# A nanobody against a cyanobacterial killer protein

The nanobody covered a largely helical surface of the killer protein from Cyanophyceae, where hydrophobic side chains lay among acidic and polar ones, with loops along the border. All structures and binding outcomes described here were predicted by computation, and none was measured experimentally.

Target sequence: MIQTFKNKALEKLFQENINKGVPHNLEKKIRIRLEVIDSALMLEDIRLPGYDLHELKGDRQGTWSIKVSGNWRITFSFGDGEVYDVNLEDYH

Starting nanobody: EVQLVESGGGLVQPGGSLRLSCAASGFILSDYYMSWVRQAPGKGLEWIGVILRLGFIFYNPSLKSLVTISRDNSKNTLYLQMNSLRAEDTATYYCARRRKKRRNGRVRDFDIWGQGTTVTVSS

Residues are numbered sequentially along each chain, without an antibody numbering scheme. In the starting design, the binder's CDR2 lay across target Ile32, Glu35, Val36 and Leu48, CDR1 met Asp38 and Ser39, and CDR3 reached Ser39, Leu41 and Glu82. Each trial made one mutation in the baseline, meaning the best design up to that point.

## CDR2 beside target Leu48

In trial 1, leucine in place of Phe58 was predicted to bind far better, and this variant became the baseline. The phenylalanine had touched target Val36 and Leu48, whereas leucine kept only Leu48. Elsewhere, binder Tyr33 gained contact with target Glu35, and binder Leu52 lost contact with target Ser39. A smaller aliphatic side chain may have fitted this hydrophobic patch more easily than a rigid ring.

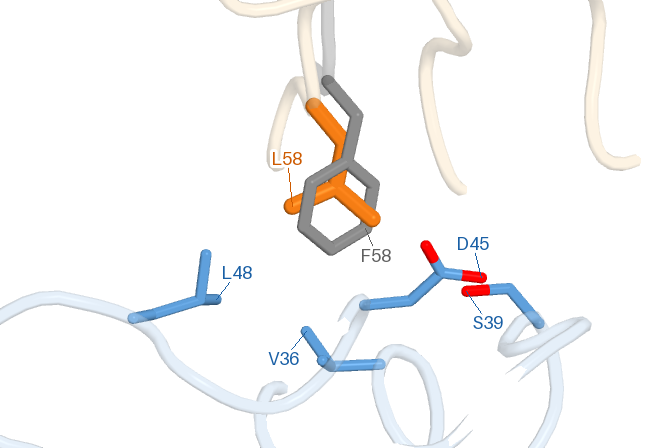
Leucine (orange) in place of Phe58 (gray), with target Val36, Ser39, Asp45 and Leu48 in blue. Throughout, dashed lines are the polar contacts of just the one model drawn; a bond that most other predictions lack is treated as absent in the text.

Trial 2, proline in place of the neighboring Ile57, left predicted binding about the same and was not kept. Neither residue made a lasting contact with the target.

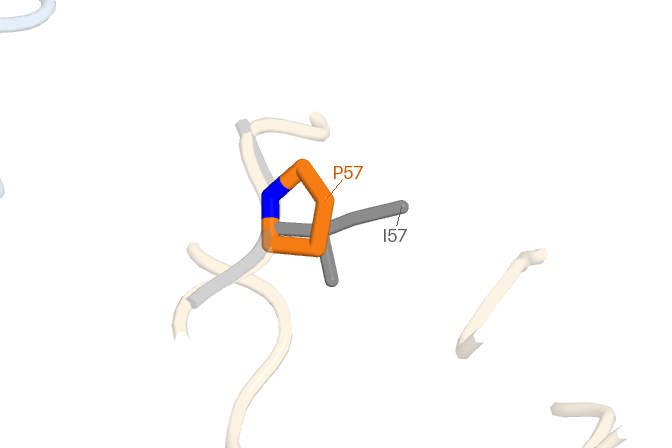
Proline in place of Ile57, with no target residue near enough to draw.

## The target's N-terminus and the helix bearing Glu35

Histidine in place of Arg102, in CDR3, was computed to be neutral in trial 3, so arginine stayed. The arginine rested against target Met1 and the histidine only grazed it, suggesting that this contact contributed little.

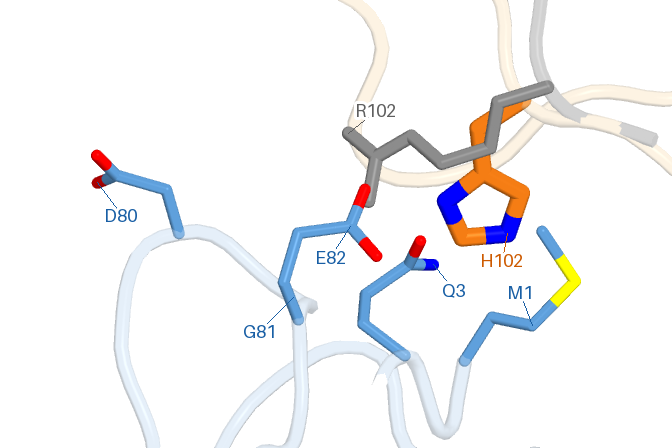
Histidine in place of Arg102, with target Met1, Gln3, Asp80, Gly81 and Glu82.

Trial 4 put phenylalanine in place of Tyr33, in CDR1, and was expected to give a weaker binder. The ring still lay against target Glu35, Asp38 and Ser39, but without the hydroxyl it made no hydrogen bond to Asp38. Binder Arg98 also exchanged its hydrogen bond to the target's Ser39 backbone for a salt bridge with Asp38, which apparently did not compensate. Tyrosine was retained.

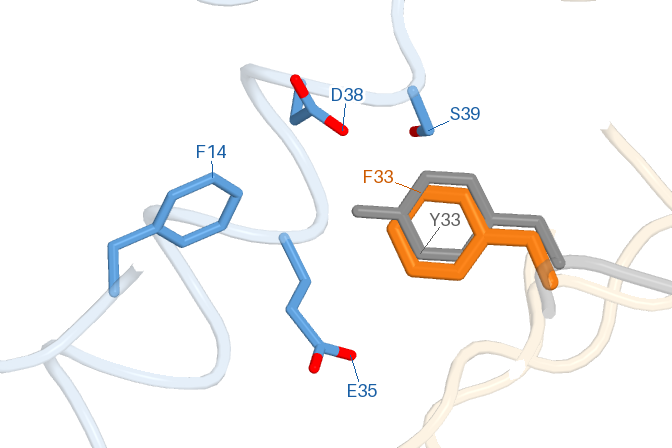
Phenylalanine in place of Tyr33, with target Phe14, Glu35, Asp38 and Ser39.

In trial 5, arginine in place of Leu52, in CDR2, was computed to be highly unfavorable and was dropped. Leucine had nestled against target Glu35 and Val36, but the variant could not be placed reliably on the target. A long, charged side chain probably could not fit this site, despite the nearby glutamate.

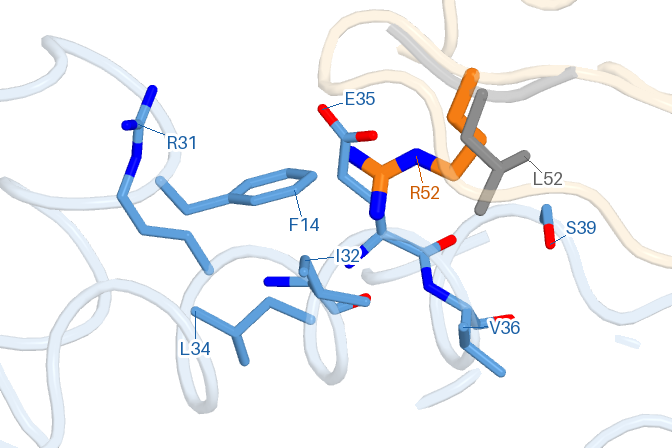
Arginine in place of Leu52, overlaid on the baseline pose, with target Phe14, Arg31, Ile32, Leu34, Glu35, Val36 and Ser39.

Trial 6, histidine in place of Leu54 in the same loop, was predicted to bind far worse and was set aside. Histidine preserved the contacts with target Arg31 and Glu35, including the backbone hydrogen bond to Glu35, and added another hydrogen bond to that glutamate. However, it lost target Ile32, suggesting that hydrophobic packing here was worth more than an extra polar bond.

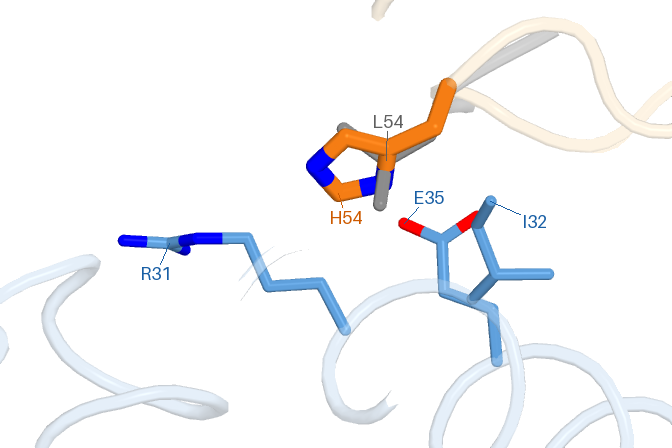
Histidine in place of Leu54, with target Arg31, Ile32 and Glu35.

Lysine in place of Arg53, also in CDR2, made little predicted difference in trial 7, and the baseline stood. The salt bridge to target Glu35 disappeared, while the packing and backbone hydrogen bond to that residue remained. The salt bridge itself therefore seemed dispensable.

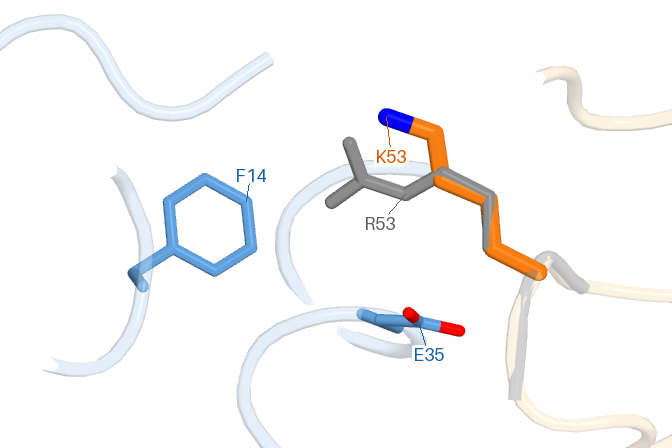
Lysine in place of Arg53, with target Phe14 and Glu35.

With isoleucine in place of Tyr33, the variant in trial 8 was expected to be a much weaker binder and was discarded. No dependable bound arrangement emerged. A short, branched side chain presumably could neither span target Glu35, Asp38 and Ser39 as the ring had nor replace its hydrogen bond.

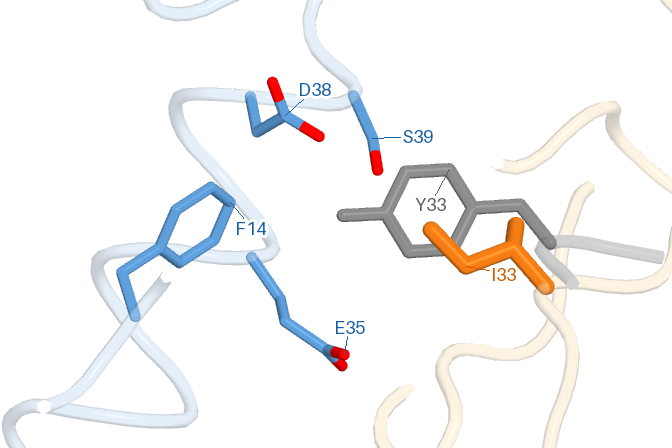
Isoleucine in place of Tyr33, with target Phe14, Glu35, Asp38 and Ser39.

## Around target Val36 and Asp38

In trial 9, isoleucine in place of Leu58 was predicted to bind about equally well, and leucine stayed. Isoleucine touched both target Val36 and Leu48, as the original phenylalanine had. The gain in trial 1 thus seemed to reflect the side chain's size or aliphatic shape more than the loss of the Val36 contact.

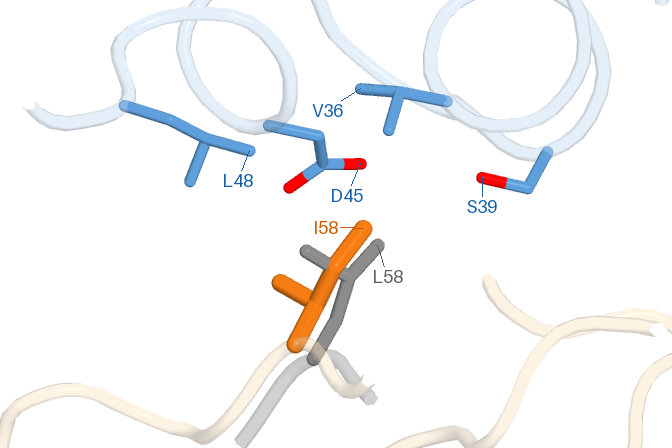
Isoleucine in place of Leu58, with target Val36, Ser39, Asp45 and Leu48.

Trial 10, asparagine in place of Tyr33, was computed to be strongly unfavorable and was not carried forward. The binder's position on the target became uncertain. Asparagine can form hydrogen bonds, but it probably lacked both the reach to target Asp38 and the broad packing surface of tyrosine.

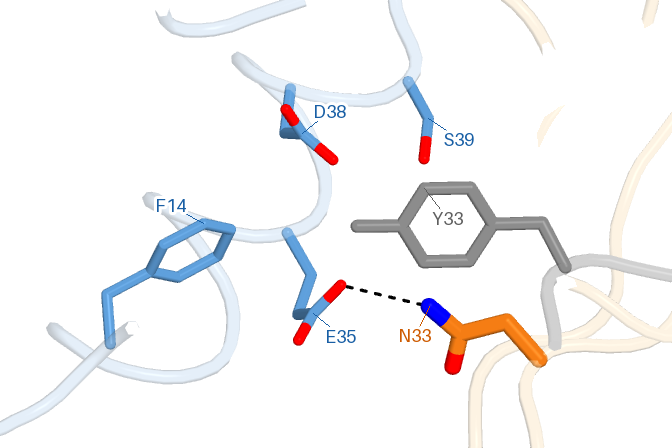
Asparagine in place of Tyr33, with target Phe14, Glu35, Asp38 and Ser39.

## CDR3 near target Met1 and CDR2 on the helix

Serine in place of Arg102 left expected binding essentially unchanged in trial 11 and was not adopted. Like arginine, serine touched target Met1, so this baseline appeared to need neither length nor charge at that position.

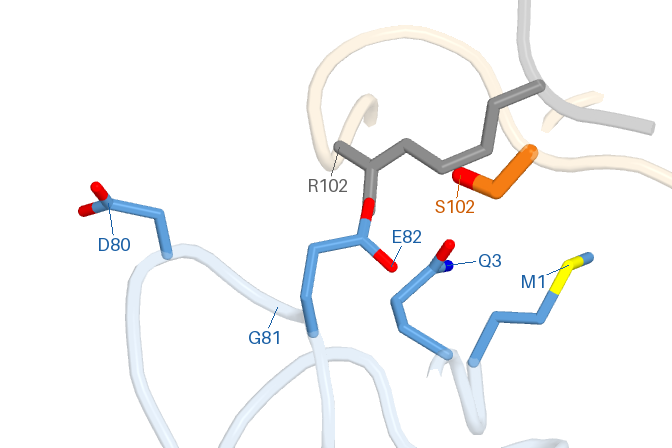
Serine in place of Arg102, with target Met1, Gln3, Asp80, Gly81 and Glu82.

In trial 12, phenylalanine in place of Arg53 was predicted to bind worse, so arginine remained. The packing and backbone hydrogen bond to target Glu35 survived, but the salt bridge was lost, as was binder Tyr33's contact with Glu35. Since lysine had been tolerated without the bridge, a flexible, positive side chain probably suited this acidic spot better than a bulky ring.

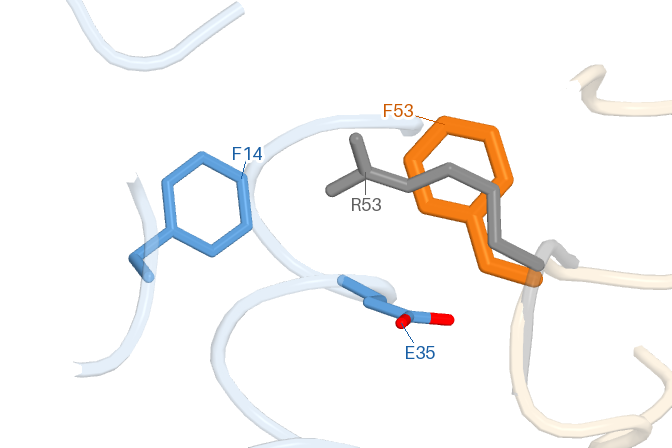
Phenylalanine in place of Arg53, with target Phe14 and Glu35.

Trial 13, histidine in place of Lys100 in CDR3, was computed to be neutral and was not kept. Both side chains only brushed target Met1, leaving little to gain or lose.

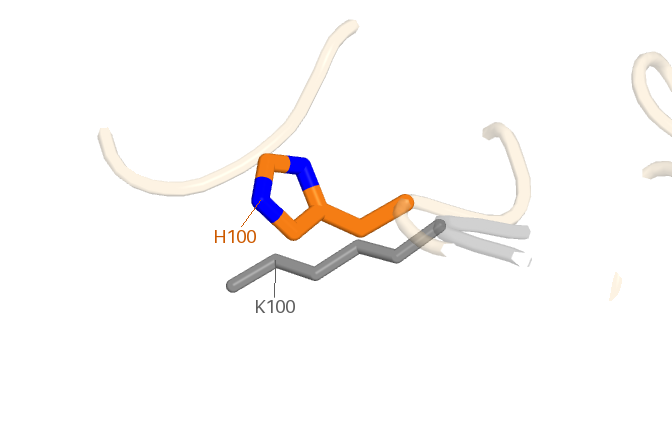
Histidine in place of Lys100, with no target residue near enough to draw.

Tyrosine in place of Leu52 was expected to make a far weaker binder in trial 14 and was rejected. Tyrosine still touched target Glu35 and Val36 and added packing and a hydrogen bond with Ser39, but the binder shifted on the target. Together with the arginine result, this suggested that the site had little room for anything larger than leucine.

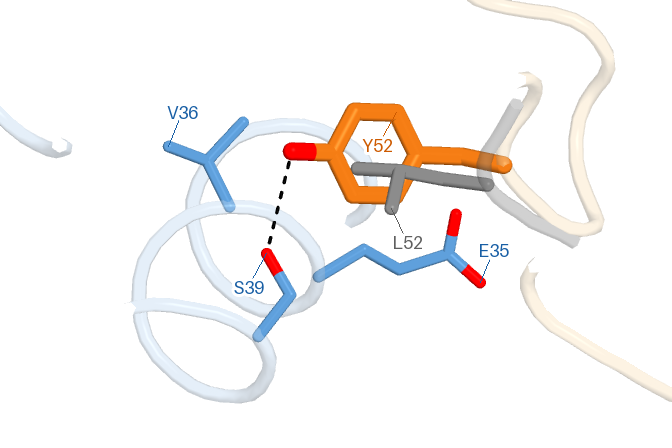
Tyrosine in place of Leu52, with target Glu35, Val36 and Ser39.

In trial 15, valine in place of Lys100 had no clear effect on predicted binding, and lysine stayed. Even the faint contact with target Met1 lapsed, consistent with a position at the margin of the interface.

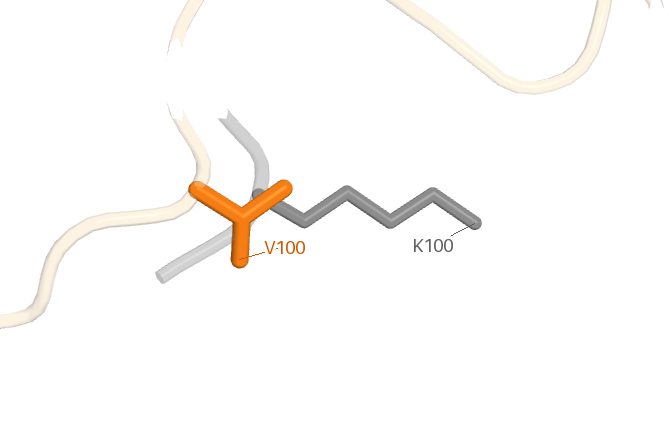
Valine in place of Lys100, with no target residue close enough to show.

## CDR3 and the target loops at Leu41 and Asp80

Trial 16, serine in place of Val107, was predicted to bind much like the baseline and did not replace it. Valine had leaned on target Leu41, which serine scarcely reached, so this hydrophobic contact appeared to be minor.

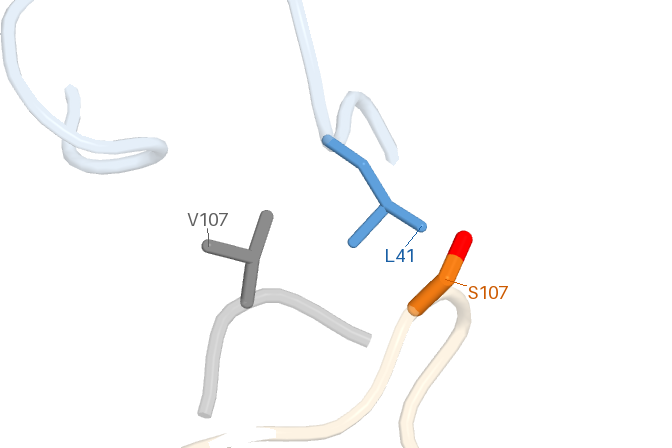
Serine in place of Val107, with the baseline binder overlaid on the new pose beside target Leu41.

In trial 17, glutamate in place of Arg98 was computed to be favorable, and the variant became the baseline. Arginine had donated a hydrogen bond to the backbone of target Ser39, whereas glutamate had no persistent target contact. Binder Arg102 now formed hydrogen bonds to the backbone of target Ser39 and Ala40 and lay against Leu41, while binder Arg53 lost its packing against target Glu35. The benefit was probably indirect, with the charge reversal letting Arg102 settle against the end of the helix.

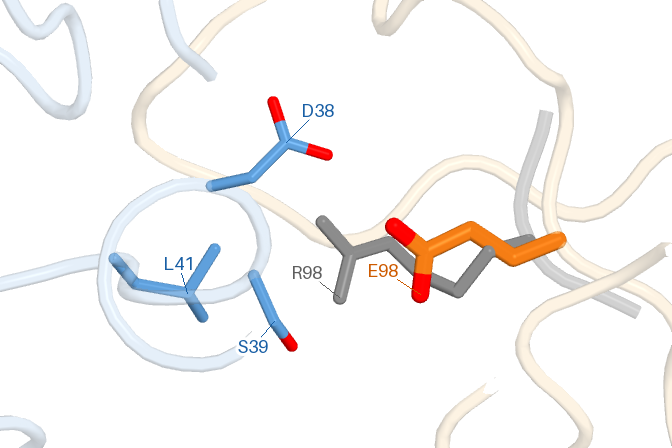
Glutamate in place of Arg98, with target Asp38, Ser39 and Leu41.

Lysine in place of Arg106 was expected to bind about as well as this baseline in trial 18 and was not retained. Lysine stayed against target Asp80 but lost the salt bridge to it, which apparently added little.

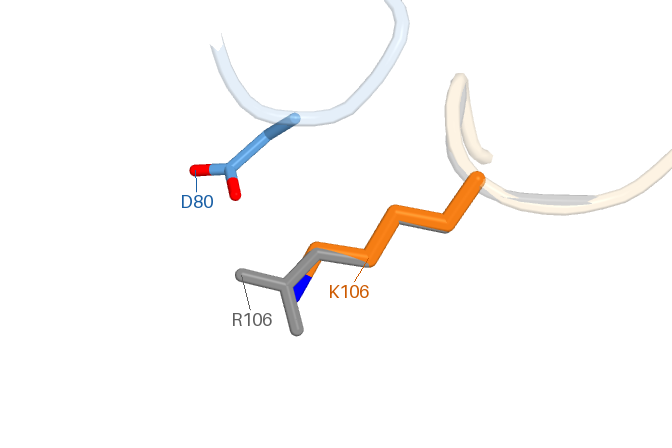
Lysine in place of Arg106, with target Asp80.

## The interface as a whole

The best design carried leucine in place of Phe58 and glutamate in place of Arg98. It was predicted to bind far better than the starting nanobody, and its interface was modelled with confidence.

Final nanobody: EVQLVESGGGLVQPGGSLRLSCAASGFILSDYYMSWVRQAPGKGLEWIGVILRLGFILYNPSLKSLVTISRDNSKNTLYLQMNSLRAEDTATYYCARERKKRRNGRVRDFDIWGQGTTVTVSS

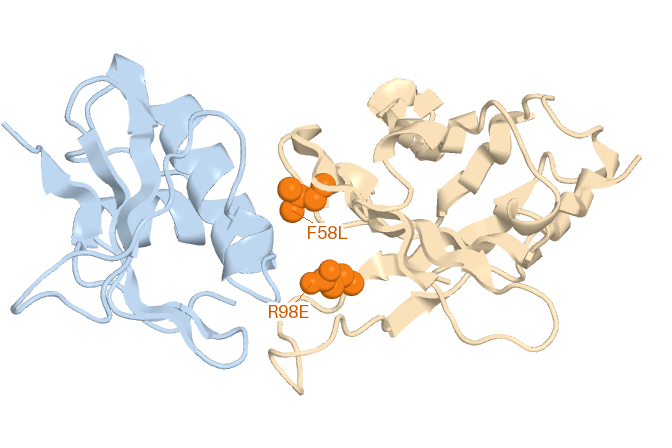
The final complex, with the target in pale blue, the binder in pale orange and the side chains that differ from the start as orange spheres.

The predictions favored a binder that gripped the target helix through CDR1 and CDR2. Binder position 33 called for tyrosine, with both its ring and its hydrogen bond to target Asp38. Leucines at 52 and 54, and leucine or isoleucine at 58, suited the hydrophobic patch of target Ile32, Val36 and Leu48, which binder Phe56, never varied, also covered. Position 53 accepted arginine or lysine beside target Glu35. In CDR3, glutamate was preferred to arginine at 98, and positions 100, 106 and 107 tolerated the mutations tried. Position 102 was also tolerant, but was tested only before its arginine engaged the target backbone.

The choices to avoid, according to the predictions, were larger residues at binder position 52, histidine at 54, phenylalanine at 53 or 58, and loss of the hydroxyl or ring at 33.